# Mutating a minibinder against a type I restriction-modification specificity protein

The target is a bacterial type I restriction modification DNA specificity domain-containing protein.

Target sequence: MPDDWQKACLLDIADYTNGLAMQKYRPTSHEQGIFVMKIKELRQGFCDSSSELCSNTVNPFYLIHNGDVIFSWSGSLLVDFWCGGLCGLNQHLFKVTSNKYAKWFYYCWTKFHLHHFITEAADKATTMGHIKRENLAKAEVVIPTKQVYLTVGDLLGQIYNLMIANRIEINTLSALRDTLLPKLMSGEIDVSKIELG

Starting binder sequence: HDDDSEEEAEEIEKQLEEAAKKLESLLKEYREISRSGSDDEDGRRRRADLLEKLFEQVEEVEVLLGLMPEIFASSR

Structure prediction before any mutation:
């Protein structure tokens, strides 16, 4: 990190890579397939039985894991840490990565500009819900001093990891509740086997 | 001028350091409660309340980072 604060743009600090047109990568009859993340799944934070499937053979770069930063640039605009387990990335979403900067840094700046883009679209009464790559290139960021970057990054990184862990736990508990609650209400499962919170 | 921009940048950096100290204190408290707290509803609620404070304080840091482009844009 430079010792002085520096002006840059989003594309200087991170790579924004679209997913695949997953309808071209359907699973064969010989494979179970992997759920596909579209905007619906990103918003709700998980895939479910209504989610589409893609082939197990898609390039692993387009397979998303817990903690990956996902950005939606069309339709609904959002950025988040994915916490819904393994899935394939749909073409309308971006995987956000960086070889130079830590996750907290490019997540924070993407989130900041996302809020700005939403506000501008609303103020101009435009119906266009799409962000172009040109908008990312013009979105200004500031690279802080090395000391600030490392100090803030250590703290924010720990807090974002706590957020991710909590969301994974919530998803796990919700799935357990949805599986076990009908059986508990019907009497199929012994109450002594259910963890009480 | 460059002097005005440098002074504004130093003030934001000071505020970031102060916000980071608040974050560090909240995170320490959360970890202590998590190590010694109960898993009943009261314990979960207390941890959840503290996480909410942490996330609110994170938003302050995010805002401070976002102010820097405006400072540089005001330069001639």
């Amino acid at each position: 990190m430079p010792d002085d604060w520096q002006k840059a743009c989003l594309l200087d600090i991170a790579d924004y890579t679209n997913g695949l047109a997953m309808q071209k990568y359907r699973p064969t009859s010989h494979e179970q397939g992997i759920f596909v993340m579209k905007i619906k799944e990103l918003r709700q934070g998980f895939c479910d039985s209504s989610s589409e499937l893609c082939s197990n053979t898609v390039n692993p770069f387009y397979l998303i894991h817990n903690g990956d930063v996902i950005f939606s640039w069309s339709g609904s605009l959002l950025v988040d840490f994915w916490c819904g387990g393994l899935c394939g990335l749909n073409q309308h979403l971006f995987k956000v990565t960086s070889n130079k900067y830590a996750k907290w840094f490019y997540y924070c700046w993407t989130k900041f500009h996302l809020h700005h883009f939403i506000t501008e679209a609303a103020d101009k009464a435009t119906t266009m819900g799409h962000i172009k790559r040109e908008n990312l290139a013009k979105a200004e960021v500031v690279i802080p001093t090395k000391q600030v970057y490392l100090t803030v990054g250590d703290l924010l990184g720990q807090i974002y990891n706590l957020m991710i862990a909590n969301r994974i736990e919530i998803n796990t508990l919700s799935a357990l509740r949805d599986t076990l609650l009908p059986k508990l209400m019907s009497g199929e499962i012994d109450v002594s086997k259910i963890e009480l919170g | 001028h460059d002097d005005d921009s440098e002074e504004e940048a130093e003030e934001i950096e000071k505020q970031l350091e102060e916000a980071a100290k608040k974050l560090e204190s909240l995170l320490k408290e959360y970890r202590e409660i998590s190590r010694s707290g109960s898993d009943d509803e009261d314990g979960r609620r207390r941890r959840a309340d503290l996480l909410e404070k942490l996330f609110e304080q994170v938003e302050e840091v995010e805002v401070l980072l976002g102010l820097m482009p405006e400072i540089f844009a005001s330069s001639r």

All structures and outcomes here are computed, so each verdict reflects a predicted interface and none comes from an experiment.

## V61T + E62S

Claim: V61T + E62S is predicted to bind better than the template, meaning the best design so far, initially the starting binder. Agree or disagree?

Result: Disagree; it is predicted to bind worse. In the template's second helix, V61 rests on target L156, while E62 touches target C108, forms a salt bridge with K111 and hydrogen-bonds to Y160. The variant cannot be placed reliably. Threonine adds polarity beside a leucine, and serine is probably too short to replace glutamate.

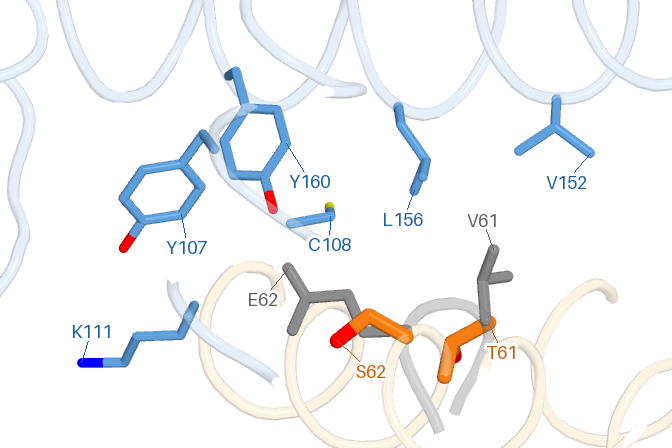
E62S and V61T near target C108, K111, L156 and Y160, with old side chains grey, new ones orange and target residues blue. Throughout, dashed lines are the polar contacts of just the one model drawn; the description keeps to bonds found in a majority of the models.

## E41D + F55W

Is predicted complex formation favoured or disfavoured by E41D + F55W?

Result: Neither; it is about the same. Binder position 41 makes no consistent contact either way. At 55, in helix 2, tryptophan keeps phenylalanine's contact with target M163 and trades I159 for Y160, while binder A9 gains target P2. The larger ring seems to fit without adding much.

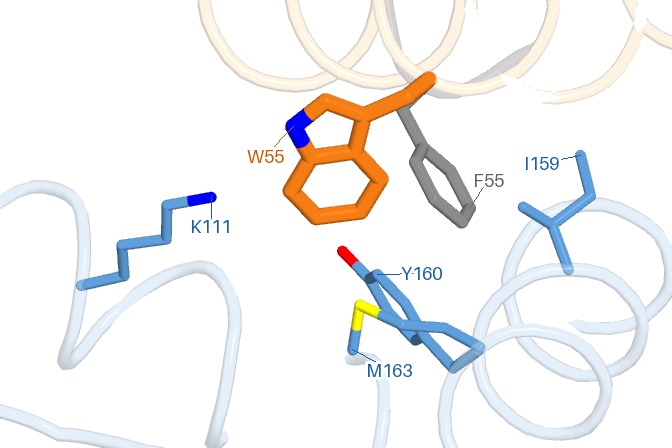
F55W beside target I159, Y160 and M163.

## E24K + L27K

Should the E24K + L27K variant be expected to keep, gain or lose binding?

Result: It is likely to lose binding. In the template's first helix, E24 lies against target L155 and L27 against target Q158. The variant's placement is uncertain. Two new positive charges may suit this largely nonpolar stretch of target helix poorly.

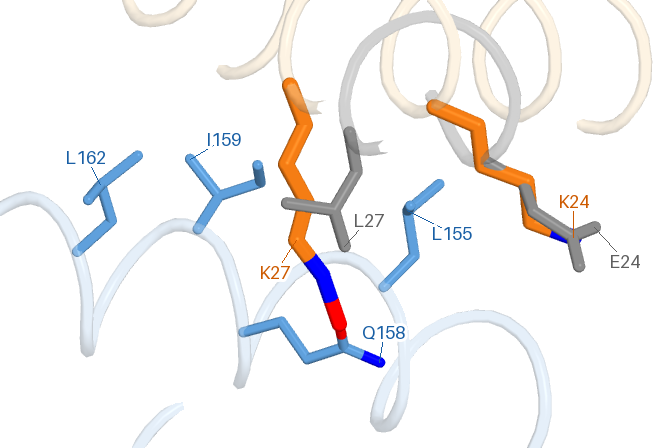
E24K and L27K near target L155, Q158 and L162.

## E24Y + E62L

Is the effect of E24Y + E62L on predicted affinity positive, negative or null?

Result: Strongly negative. No dependable complex emerges. Leucine cannot reproduce E62's polar bonds to target K111 and Y160, and tyrosine puts a bulky ring by target L155. Either could be responsible.

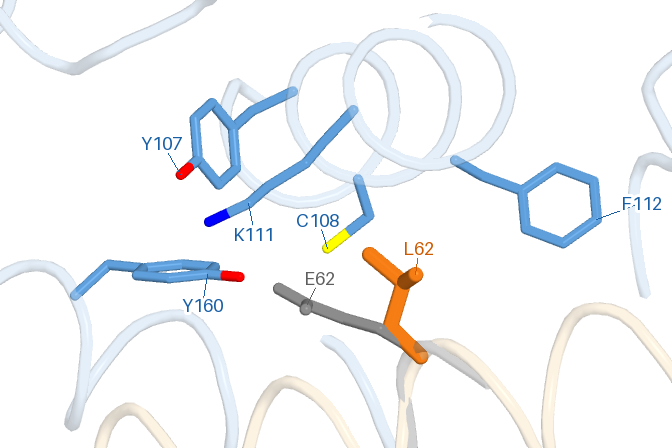
E62L near target C108, K111 and Y160.

## E24Q + E62Q

Claim: E24Q + E62Q is a better predicted binder than the template. Agree or disagree?

Result: Disagree; it is about equal, and the template stays. Q24 still touches target L155. Q62 gives up the salt bridge to target K111 but keeps C108 and the hydrogen bond to Y160, and binder A9 and F72 gain target P2. Length and hydrogen bonding may therefore matter more than charge at 62.

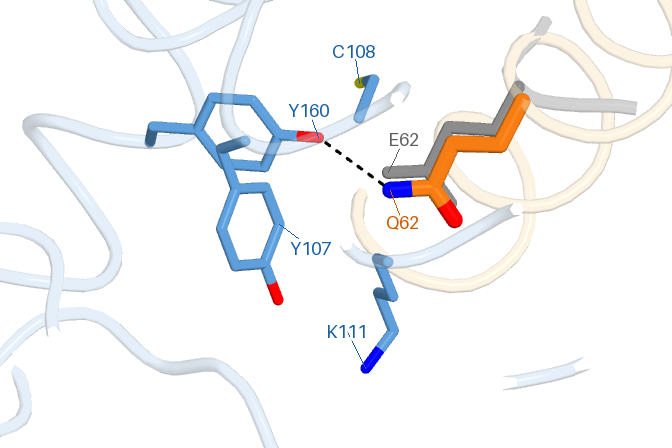
E62Q beside target C108, K111 and Y160.

## E24W + E62M

Does E24W + E62M favour or disfavour the modelled complex?

Result: It strongly disfavours it. The binder's position is unresolved. Methionine has glutamate's reach but is a poor hydrogen-bond partner for target Y160, which fits a need for a long polar residue at 62. As with E24Y + E62L, however, a large ring at 24 could also be the cause.

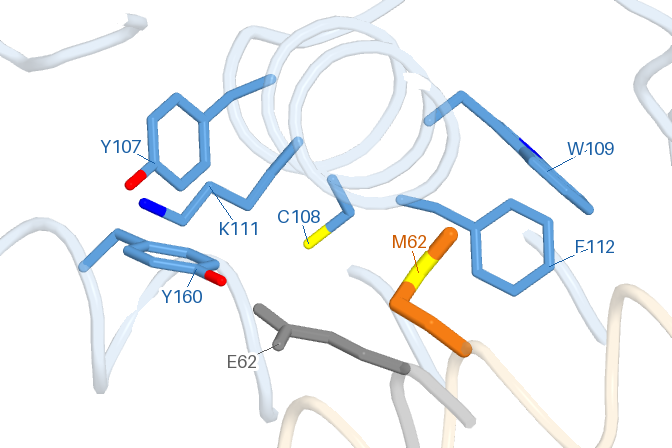
E62M near target C108, K111 and Y160.

## E13Q + Y30H

Is the E13Q + Y30H variant expected to keep, gain or lose binding?

Result: It is likely to lose binding. In the template's helix 1, E13 both hydrogen-bonds to and leans on target W5, and Y30 covers target L162. The variant has no trustworthy placement. Glutamine may accept that bond more weakly, and histidine offers less nonpolar surface.

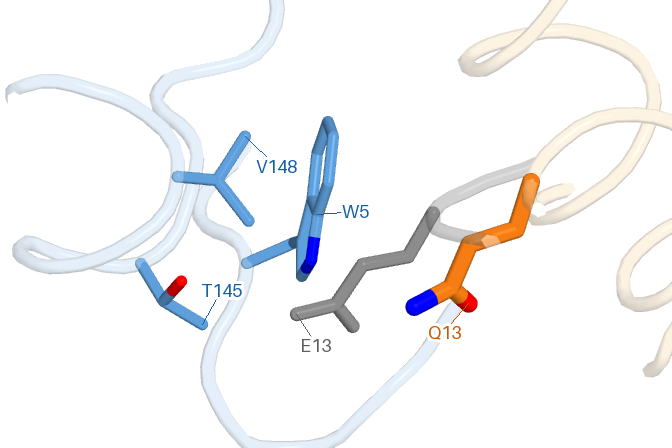
E13Q near target W5, T145 and V148.

## L23I + F72L

Is the predicted effect of L23I + F72L on affinity positive, negative or null?

Result: Strongly positive, and this variant becomes the template. In helix 1, I23 adds target L155 to leucine's contact with I159. Late in helix 2, L72 keeps phenylalanine's contacts with target W5 and V142 and adds K7. Binder L65 also gains target W5. Both positions stay hydrophobic, so better shape matching is a plausible reason, though neither mutation can be credited alone.

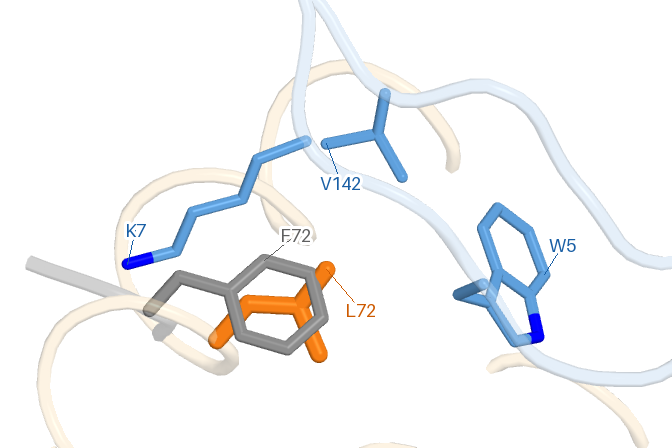
F72L beside target W5, K7 and V142.

## I23F + R31M

Claim: I23F + R31M improves predicted binding over the template. Agree or disagree?

Result: Disagree; it is predicted to bind far worse. No convincing arrangement is found. Phenylalanine may be too large for I23's place against target L155 and I159, and methionine cannot replace the hydrogen bond from R31, in helix 1, to target Q158.

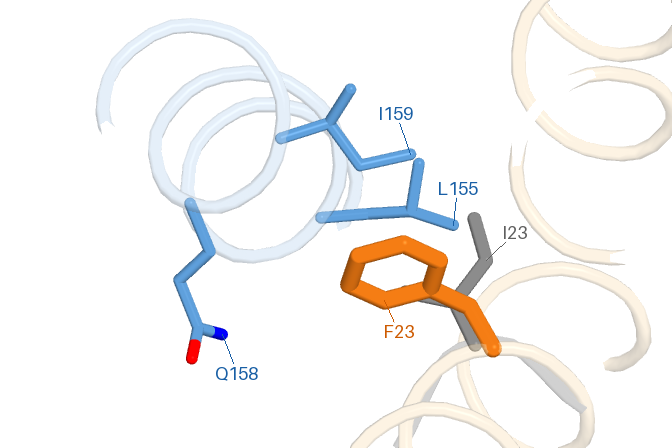
I23F near target L155, Q158 and I159.

## E13D + L65F

Is complex formation predicted to be favoured or disfavoured by E13D + L65F?

Result: Strongly disfavoured. D13 loses both of glutamate's interactions with target W5, probably because it is shorter. F65, in helix 2, leaves W5 for target W104, F105, W109 and P144. Binder A20 gains target L155, but binder L16, I23 and M68 lose target W5, L155 and V142 respectively. The new aromatic packing does not appear to offset the losses around W5.

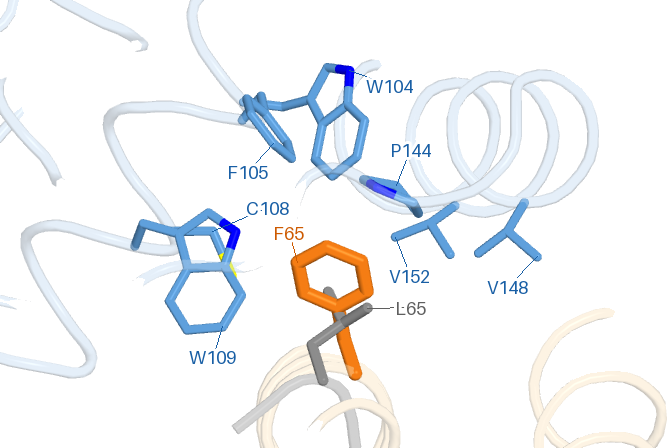
L65F among target W104, F105, W109 and P144.

## L16A + R31K

Would you expect the L16A + R31K variant to keep, gain or lose binding?

Result: It is likely to lose a great deal. The complex is too uncertain to show contacts. In the template's helix 1, L16 sits against target W5, which alanine may be too small to reach. Lysine keeps R31's charge but may not reproduce its hydrogen bond to target Q158.

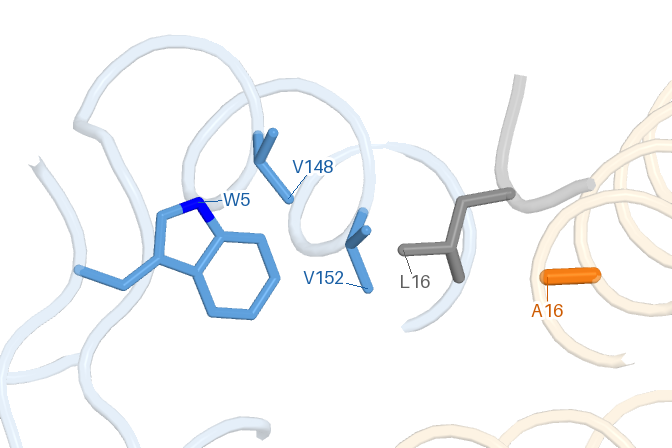
L16A near target W5, V148 and V152.

## L72Q

Is the effect of L72Q on computed affinity positive, negative or null?

Result: Strongly negative. This mutation alone leaves the binder without a reliable placement. L72 nestles against target W5, K7 and V142. Since phenylalanine also packs here, the site probably needs a hydrophobic side chain and resists a polar amide.

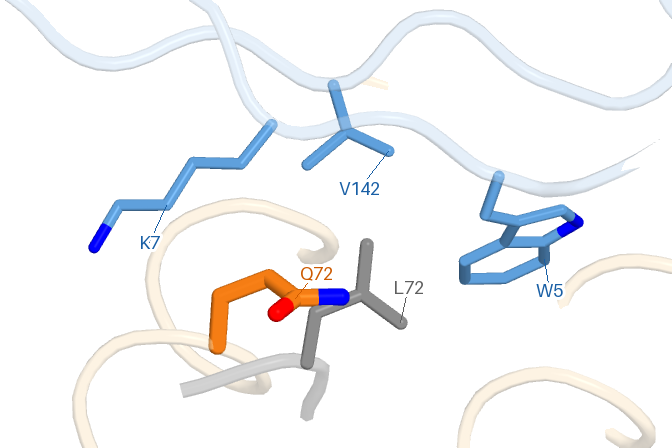
L72Q near target W5, K7 and V142.

## V58A

Claim: the V58A variant is predicted to bind better than the template. Agree or disagree?

Result: Agree, it is predicted to bind far better, and V58A is carried forward. Valine, in helix 2, touches target L156, I159 and Y160, whereas alanine touches only I159. Meanwhile binder L51 gains target N166. A smaller side chain may relieve crowding and let the helices settle together, so fewer contacts at one position can accompany a better fit.

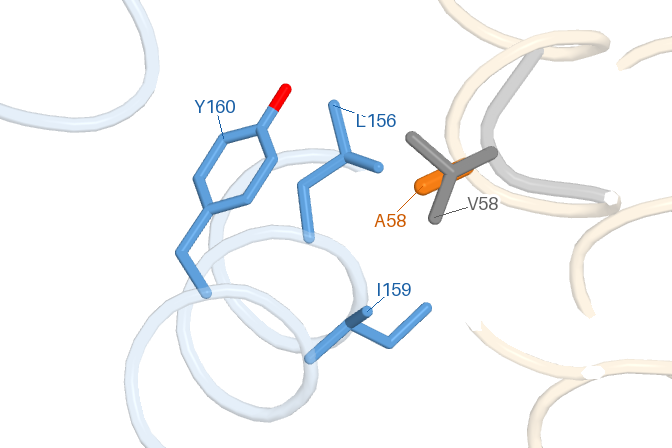
V58A beside target L156, I159 and Y160.

## L27K + V61F

Is the predicted complex favoured or disfavoured by L27K + V61F?

Result: Strongly disfavoured. The variant's docking is undetermined. Lysine replaces the leucine lying on target Q158, and phenylalanine may crowd target L156, where valine fits. Both variants containing L27K fare poorly, but each carries a second mutation.

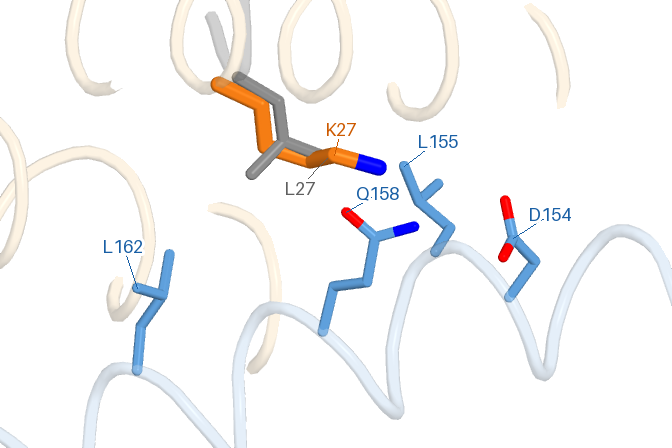
L27K near target L155, Q158 and L162.

## A9K + F55L

Is the A9K + F55L variant likely to keep, gain or lose binding in the prediction?

Result: It is likely to gain binding, and it becomes the template. A9, in helix 1, has no regular partner, whereas K9 forms a salt bridge with target D4 and lies against W5. L55 retains phenylalanine's contacts with target I159 and M163. Binder L72 loses a backbone hydrogen bond to target K7, and binder R76 comes near that like charge. The salt bridge is an appealing explanation, but L55 may contribute too.

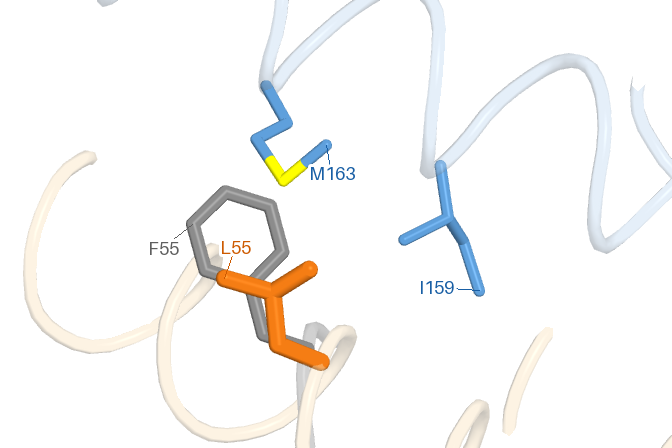
F55L beside target I159 and M163.

## E17F + G66A

Is the effect of E17F + G66A on modelled affinity positive, negative or null?

Result: About null, so neither mutation is kept. E17, in helix 1, has no lasting contact, while F17 reaches target Q147, V148 and T151. In helix 2, G66 only grazes target W109 and F112, while A66 rests on F112. The contacts do not explain why this added packing brings no gain.

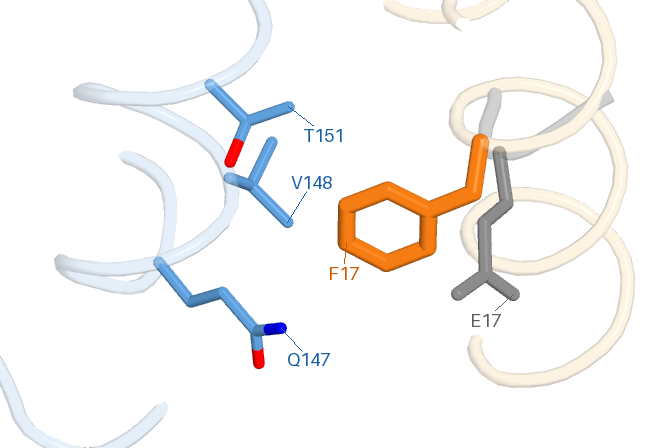
E17F beside target Q147, V148 and T151.

## E13D + R31Y

Claim: E13D + R31Y is a better predicted binder than the template. Agree or disagree?

Result: Disagree; it is predicted to bind worse, and the binder shifts. D13 again loses target W5, and Y31 merely brushes target L162 without R31's hydrogen bond to Q158. Binder K9 and L16 also lose target W5, and binder M68 loses target V142. New contacts from binder S5 to target D3, and from K9 to target P2 and D3, apparently fail to compensate.

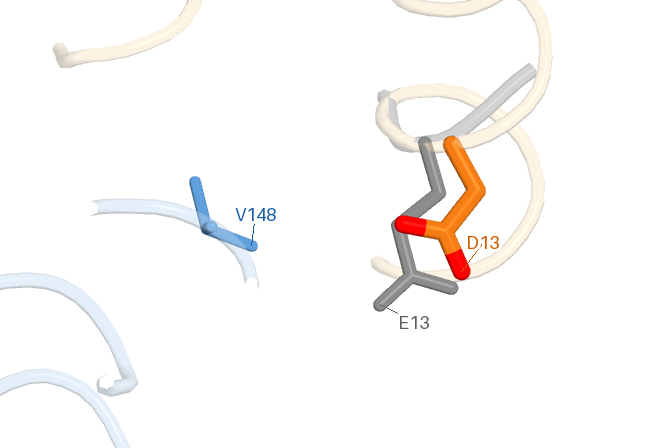
E13D near target V148, with the old binder laid onto the new pose.

## R31Y + L65F

Is predicted complex formation favoured or disfavoured by R31Y + L65F?

Result: Neither; it is roughly unchanged, and the template stays. Here Y31 hydrogen-bonds to target Q158 and touches L162. F65 keeps target W5 and adds W104, W109, P144 and V152. Binder L55 gains target Y160 and binder E62 trades target C108 for F112, while binder A58 and V61 lose target I159 and L156. Both mutations fare poorly when paired with E13D, which points to D13 as the liability, although one comparison involves an earlier template.

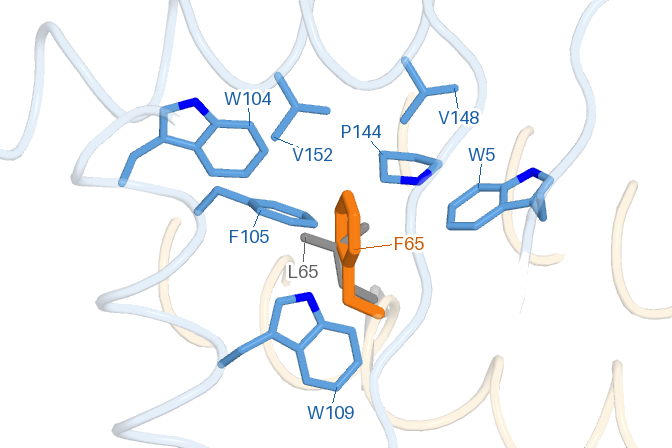
L65F among target W5, W104, W109, P144 and V152.

## The best design

The best design carries A9K + L23I + F55L + V58A + F72L. It has a confidently modelled interface and is predicted to bind far better than the starting binder.

Final binder sequence: HDDDSEEEKEEIEKQLEEAAKKIESLLKEYREISRSGSDDEDGRRRRADLLEKLLEQAEEVEVLLGLMPEILASSR

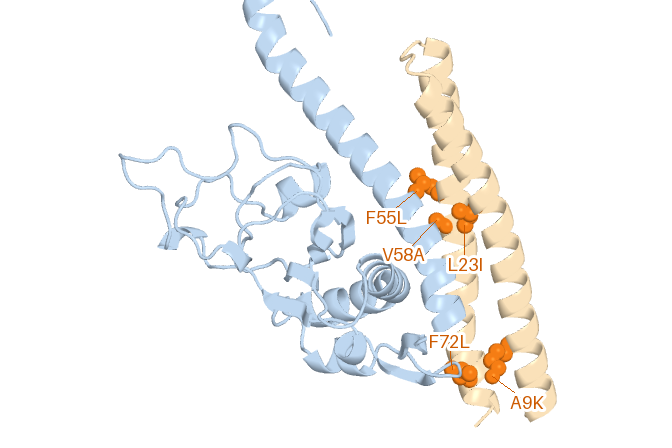
The final complex, with the target pale blue, the binder pale orange and side chains that differ from the start as orange spheres.

## What this target wants from a binder

The predictions favour covering two patches. The first centres on target W5 and V142, met by binder K9, E13, L16, L65, M68, P69 and L72. It appears to suit a lysine at 9 that reaches target D4, a full-length glutamate at 13 and hydrophobic side chains elsewhere, particularly leucine at 72.

The second is the target helix from L155 to N166. Here the predictions favour moderately sized hydrophobic residues at binder 23, 27, 51, 54, 55 and 61, tyrosine at 30 and a small alanine at 58. Binder 31 seems to need a hydrogen-bond partner for target Q158, and binder 62 a long polar one, glutamate or glutamine, for target Y160.

The clearest thing to avoid is polar glutamine at 72, followed by aspartate at 13. Paired mutations also argue, less firmly, against lysine at 27, alanine at 16, short or nonpolar residues at 62, and large rings at 23, 24 or 61. Variants with added aromatic bulk at 17, 55 or 65 at best match their templates in predicted binding.